Side-chain swaps in an antibody Fv against bacterio-opsin activator

This site on bacterio-opsin activator posed a mixed chemical problem. Its largely helical surface set phenylalanines among glutamates, glutamines and an arginine, so a binder had to cover nonpolar rings while finding partners for the polar groups beside them. Every structure and binding effect described here was computed, not measured.

Target sequence: MPDPSTLRDSTQIVLAASELDGLREQLESEFTVTVFPLEHDGEEEYVRIIGSPVVIQEVAQFLTRNGVDLP

Starting Fv: VH: QVQLVQSGAEVKKPGASVKVSCKAFGYTFTSNYIHWVRQAPGQGLEWVGWINAYSGRTNYAQKFQGRVTMTRDTSISTAYMELSRLRSDDTAVYYCARDRITDPESMIWGQGTMVTVSS VL: DIQMTQSPSSVSASVGDRVTIACRASESVSNYVNWYQQRPGKAPQLLIYAADKLKSGVPSRFSGSGSGTDFTLTINSLQPEDFATYYCQQDFGKSLTFGGGTKLEIK

The predicted pose of the binder on its target:
Amino acid sequence: MPDPSTLRDSTQIVLAASELDGLREQLESEFTVTVFPLEHDGEEEYVRIIGSPVVIQEVAQFLTRNGVDLP
Amino acid sequence: QVQLVQSGAEVKKPGASVKVSCKAFGYTFTSNYIHWVRQAPGQGLEWVGWINAYSGRTNYAQKFQGRVTMTRDTSISTAYMELSRLRSDDTAVYYCARDRITDPESMIWGQGTMVTVSS
Amino acid sequence: DIQMTQSPSSVSASVGDRVTIACRASESVSNYVNWYQQRPGKAPQLLIYAADKLKSGVPSRFSGSGSGTDFTLTINSLQPEDFATYYCQQDFGKSLTFGGGTKLEIK
Repeated sequence: MPDPSTLRDSTQIVLAASELDGLREQLESEFTVTVFPLEHDGEEEYVRIIGSPVVIQEVAQFLTRNGVDLP
Repeated sequence: QVQLVQSGAEVKKPGASVKVSCKAFGYTFTSNYIHWVRQAPGQGLEWVGWINAYSGRTNYAQKFQGRVTMTRDTSISTAYMELSRLRSDDTAVYYCARDRITDPESMIWGQGTMVTVSS
Repeated sequence: DIQMTQSPSSVSASVGDRVTIACRASESVSNYVNWYQQRPGKAPQLLIYAADKLKSGVPSRFSGSGSGTDFTLTINSLQPEDFATYYCQQDFGKSLTFGGGTKLEIK
């Protein structure tokens, strides 16, 4: 599990890829973000969601509405 | 223009079910959430649940778990709320409301549907 | 579910007065709080989103503030058309909740 202090700032959210199951298509089509793979050597895959401060706040609201716990 | 139009008033007996529709005009239906909010006579607003029009996923207020079902038909841009095992304290105006997380000030409300439950 | 406690439940005020309505969340909701105005017999209308942002077309006498758990709606220089009921609403997490409402009566 990545260090909690690196999981979120005003321009990014880092979370397990499994947290986006069933959400990723809507996220990428409706929000102006780029999603990158992170962590190549662990069993659990992580992703980084990158966008402007306003968009990242909107993404956070979208994810928490869908039950994703955010850092 | 952007508009939500709801089905007409319903009168029901206790124990029955009601299904209210909410038809969307003038926007891309699948990019938004539809909320259902009710208001009993003389009372405040009570959130019933939402449906994600894109995915069809739902979340219901704990009070309504097991009695409410929300669906949508994307081919006719219409959301539905069905409430079962009705009782007199379900008497209320039921509103649908659209929100869009990427455009929060674009929220709109339907005109409301009066559901009366009486013996 | 997150509870939203709104106060007062009603207020009677005169045209020109300043009115402040408070809302407290049972846990932090960041700035995900909306304020609505509802006139008798009408659907609610959005006034303020994200705690402090006025919807386009809302008069500047309305303002919102707060973050975390404590939020306020302020109406400066109350007008006759402001007779309505006001609701706060949190939009943090999976579920939404409304405050109990504040009925504003104008003398």

Numbering is sequential along each chain, and binder residues are marked heavy or light. At the start, target Arg65 formed salt bridges with heavy Asp99 and light Asp91 and lay against heavy Tyr33, Trp50 and Ile101. Each variant was made from and compared with the current lead, the best design up to that point.

The first variant combined light Y32D and G93R. Light Tyr32 had rested on target Gln57 and Gln61 and hydrogen-bonded to the Gln57 backbone, while light Gly93 had grazed target Thr64 and Arg65. Predicted binding was far weaker, and the starting design was retained. No reliable pose emerged, so lost aromatic packing and crowding by arginine remained only possibilities.

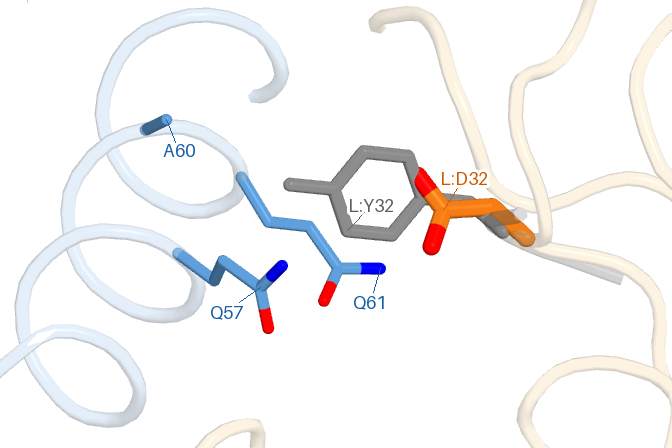
Light Y32D is shown with target Gln57, Ala60 and Gln61, with the old side chain gray, the new one orange and target residues blue. Each close-up shows one of several predicted models, with close polar atoms joined by dashes; the text counts only contacts that most of the models share.

Heavy N32G and R57K came next. Heavy Asn32 had lacked steady contacts, and heavy Arg57 had brushed target Asp21, Leu23 and Asn66. The pair was computed to be favorable and became the current lead. Heavy Lys57 hydrogen-bonded to the backbone of target Asn66, and heavy Gly32 lightly touched target Glu30. The new bond may have helped, but neither swap was tested alone.

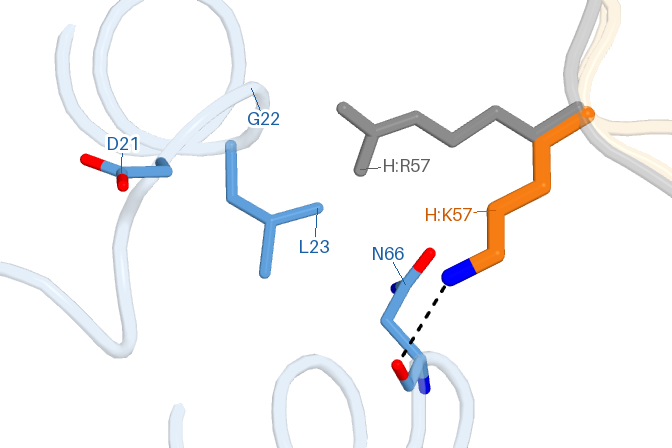
Heavy R57K is shown with target Asp21, Gly22, Leu23 and Asn66.

Heavy G32Y replaced the glycine beside target Glu30. It was predicted to weaken binding and was dropped. The tyrosine found no steady partner, suggesting that it added bulk without useful packing.

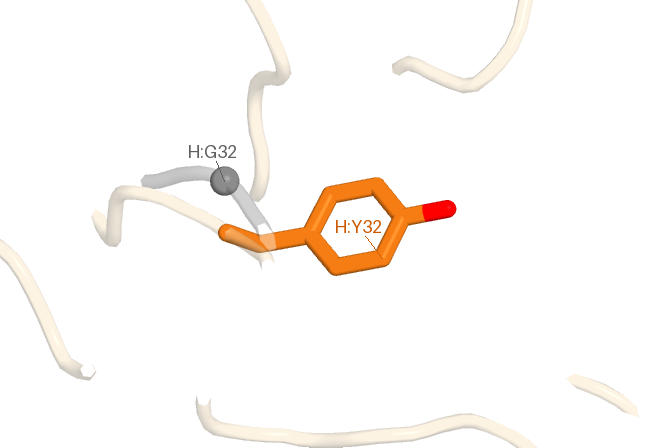
Heavy G32Y is shown with no target residue near enough to draw.

Heavy Y54R was paired with light K94R. Heavy Tyr54 had covered target Glu25 and Gln26, hydrogen-bonding to the former, and light Lys94 had lain against target Gly67. The combination was computed to be strongly unfavorable and was discarded. Heavy Arg54 formed a salt bridge with target Glu30, and light Arg94 met target Arg65 and Gly67. Losing the ring's contacts or bringing positive charges together may have outweighed that bridge.

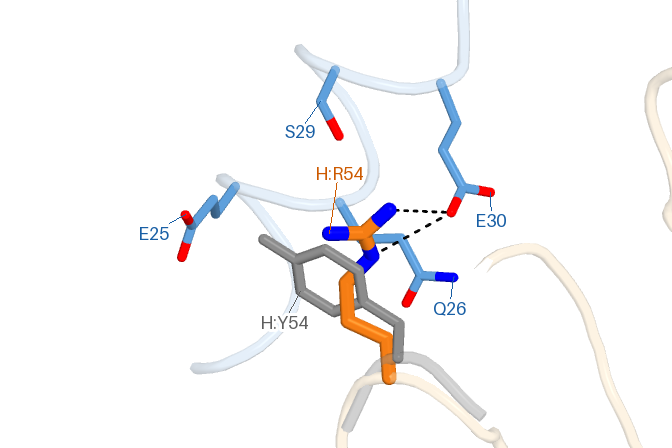
Heavy Y54R is shown with target Glu25, Gln26, Ser29 and Glu30.

Light S30Q altered a serine with no persistent target contact. Predicted binding was about the same, so the current lead stood. The longer glutamine also failed to engage the target.

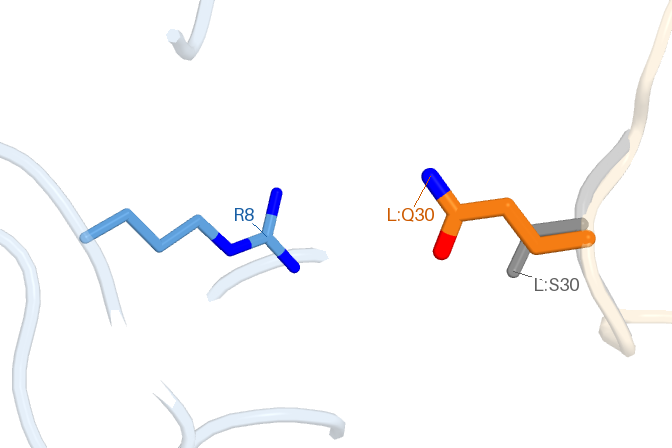
Light S30Q is shown with target Arg8.

Light S30D put a negative charge at the same unengaged position. It too was computed to be neutral, and serine stayed. Aspartate gained no steady partner, suggesting that this position lay outside the working interface.

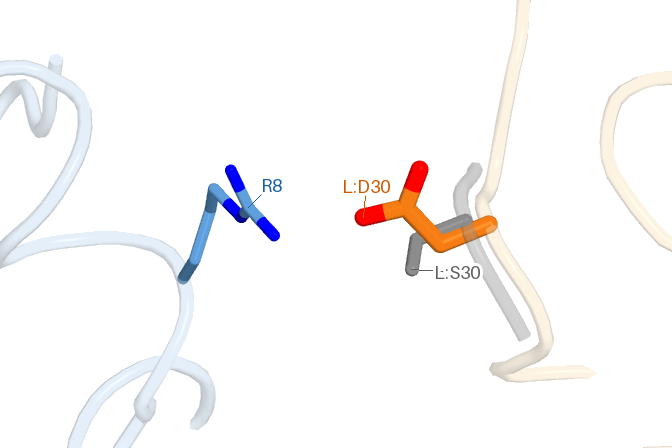
Light S30D is shown with target Arg8.

Heavy G32S and T102R changed the glycine near target Glu30 and a threonine resting on target Phe31. Together they were expected to hurt binding, and neither was kept. Heavy Ser32 made no steady contact, while heavy Arg102 lay against target Glu30 and Phe31 without a salt bridge. Extra bulk at either position could have been responsible.

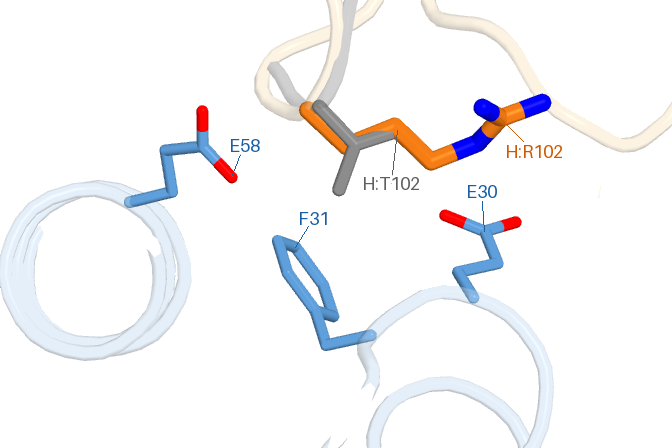
Heavy T102R is shown with target Glu30, Phe31 and Glu58.

Heavy Y33F removed the hydroxyl from a tyrosine that had leaned on target Arg65 and hydrogen-bonded to Asn66. Predicted binding was stronger, making this the current lead. The ring now contacted target Phe62 as well as Arg65, and heavy Asn52 took over bonding to target Asn66, although heavy Ile101 lost contact with target Phe31. The swap apparently improved nonpolar packing without leaving the target's amide unpaired.

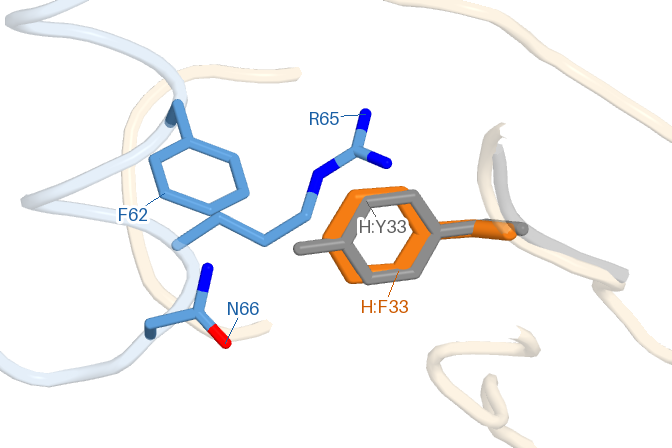
Heavy Y33F is shown with target Phe62, Arg65 and Asn66.

Heavy F33N exchanged that ring, seated against target Phe62 and Arg65, for a small amide. The swap was predicted to weaken binding greatly and was rejected. The complex could not be modelled with confidence, but the result was consistent with a need for the ring.

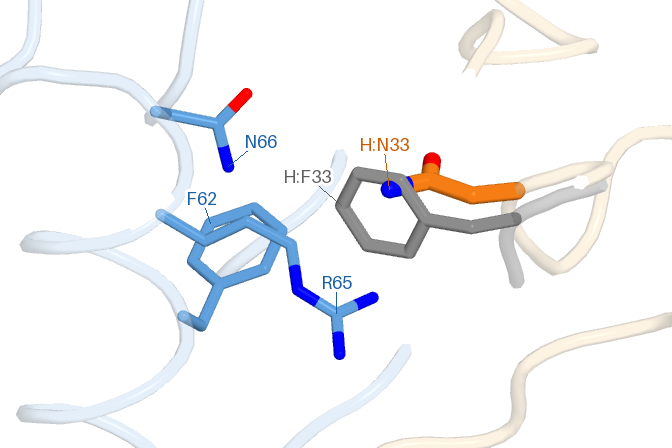
Heavy F33N is overlaid on the earlier design's pose, with target Phe62, Arg65 and Asn66.

Another variant joined heavy N52Y with light F92Q. Heavy Asn52 had hydrogen-bonded to target Gln26 and Asn66, whereas light Phe92 had no steady contact. Predicted binding was much weaker, and the current lead remained. Heavy Tyr52 bonded to target Gln26 and reached Phe62, but the Asn66 bond disappeared, as did the packing of heavy Tyr54 against target Glu25. Light Gln92 only skimmed target Thr64. Disruption around heavy position 52 was a plausible cause, though it was not isolated.

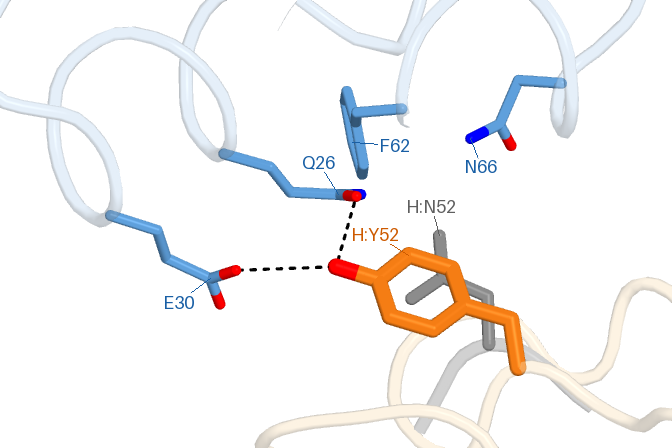
Heavy N52Y is shown with target Gln26, Glu30, Phe62 and Asn66.

Heavy I101F was tested with light K94P. The isoleucine had touched target Glu58, Gln61, Phe62 and Arg65, and the lysine target Gly67. The pair was expected to hurt binding badly and was set aside. Heavy Phe101 added target Phe31 to those contacts, and heavy His35 bonded to target Arg65, but light Pro94 left target Gly67 and merely grazed Thr64 and Arg65. An oversized ring or proline's backbone constraint might have explained the loss.

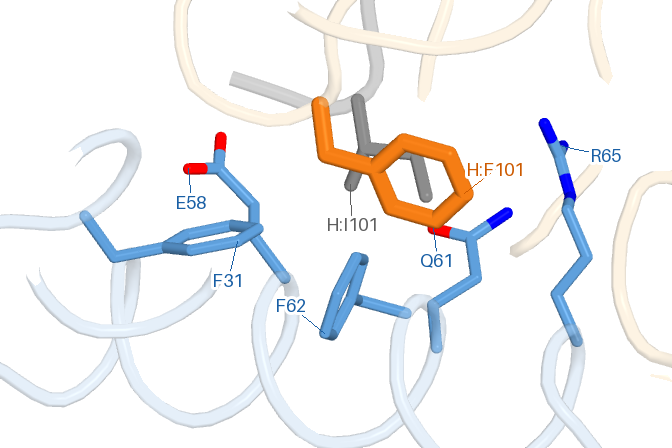
Heavy I101F is shown with target Phe31, Glu58, Gln61, Phe62 and Arg65.

Heavy I101V shortened the same isoleucine, with its contacts from target Glu58 to Arg65. This was computed to be unfavorable, so isoleucine stayed. Valine gained target Phe31 but lost Arg65, a loss that new hydrogen bonds from heavy Gly32 and Thr102 to target Glu30 and Glu58, respectively, apparently did not repay.

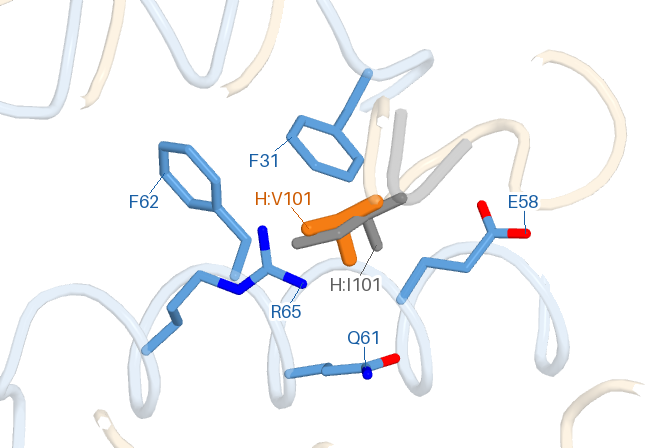
Heavy I101V is shown with target Phe31, Glu58, Gln61, Phe62 and Arg65.

Heavy T102S removed a methyl group from a residue then touching target Phe31 and Glu58. It was predicted to strengthen binding and entered the current lead. Serine stayed against target Phe31 and hydrogen-bonded to the Glu30 backbone. The backbone of heavy Gly32 also bonded to target Glu30, heavy His35 bonded to target Arg65, and heavy Ile101 regained target Phe31. The smaller side chain probably let the loops settle closer.

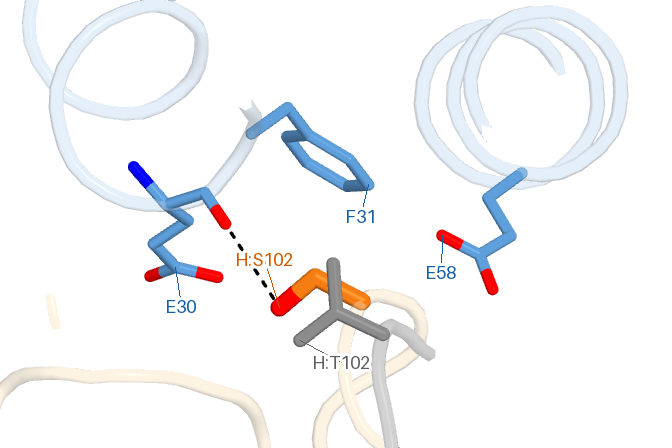
Heavy T102S is shown with target Glu30, Phe31 and Glu58.

Heavy S102T and light K94A replaced the serine at target Glu30 and Phe31 and the lysine at target Gly67. Predicted binding was weaker, and both were dropped. Threonine returned to target Phe31 and Glu58, alanine met target Arg65, and the hydrogen bonds gained with serine vanished. Undoing the previous swap likely contributed, leaving alanine's own effect uncertain.

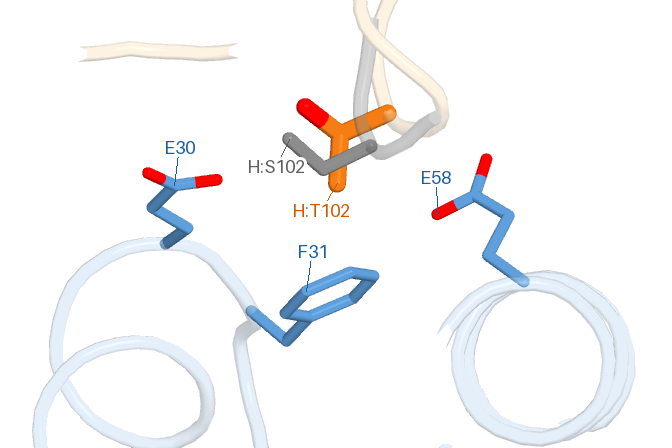
Heavy S102T is shown with target Glu30, Phe31 and Glu58.

Heavy F33Y and S102P altered the ring against target Phe62 and Arg65 and the serine bonded to target Glu30. The variant was computed to be unfavorable and was not retained. Tyrosine kept the ring contacts and displaced heavy Asn52 as a partner of target Asn66. Proline touched target Glu30 and Phe31 but could not donate serine's hydrogen bond. Either change could have carried the cost.

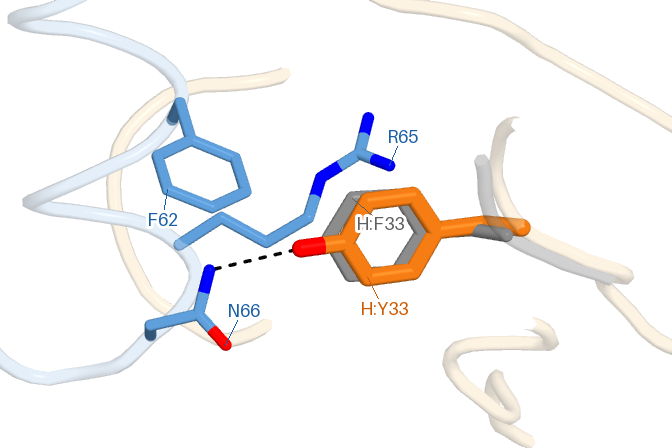
Heavy F33Y is shown with target Phe62, Arg65 and Asn66.

Light F92M replaced a ring that had no lasting target contact. Predicted binding was essentially unchanged, and phenylalanine stayed. Methionine only brushed target Thor64, presumably too lightly to matter.

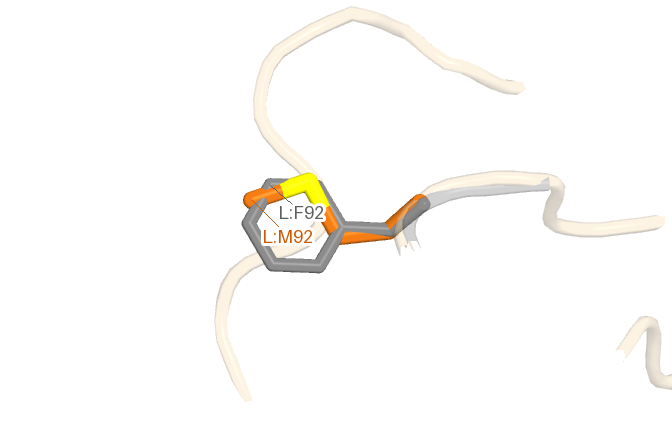
Light F92M is shown with no target residue near enough to draw.

The best design carried heavy N32G, Y33F, R57K and T102S with an unchanged light chain. Its predicted binding was far stronger than that of the start, and its interface was modelled with confidence.

Final Fv: VH: QVQLVQSGAEVKKPGASVKVSCKAFGYTFTSGFIHWVRQAPGQGLEWVGWINAYSGKTNYAQKFQGRVTMTRDTSISTAYMELSRLRSDDTAVYYCARDRISDPESMIWGQGTMVTVSS VL: DIQMTQSPSSVSASVGDRVTIACRASESVSNYVNWYQQRPGKAPQLLIYAADKLKSGVPSRFSGSGSGTDFTLTINSLQPEDFATYYCQQDFGKSLTFGGGTKLEIK

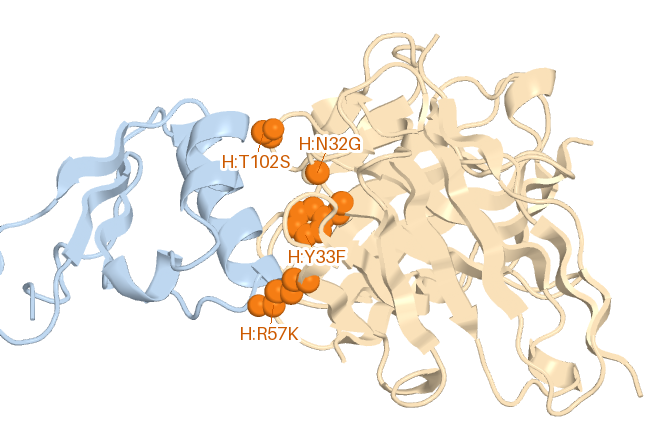
The final complex is shown with the target pale blue, the binder pale orange and side chains that differ from the start as orange spheres.

The predictions favored enclosing target Arg65 with acids at heavy 99 and light 91, a hydrogen bond from heavy His35, and nonpolar packing from heavy Phe33, Trp50 and Ile101. Of these positions, only heavy 33 and 101 were varied: phenylalanine was preferred to tyrosine and especially asparagine at the first, and isoleucine to valine at the second. Around this core, the models favored small residues near target Glu30 (heavy Gly32 and Ser102) and hydrogen-bond donors for target Asn66 (heavy Asn52 and Lys57). Heavy Tyr54, light Tyr32 and light Lys94 appeared worth preserving, although that evidence came from paired swaps, while single swaps at light 30 and 92 offered no predicted gain. The results argued against adding bulk near target Glu30, trading contacting aromatic rings for charged or small polar groups, or assuming that added contacts meant stronger predicted binding.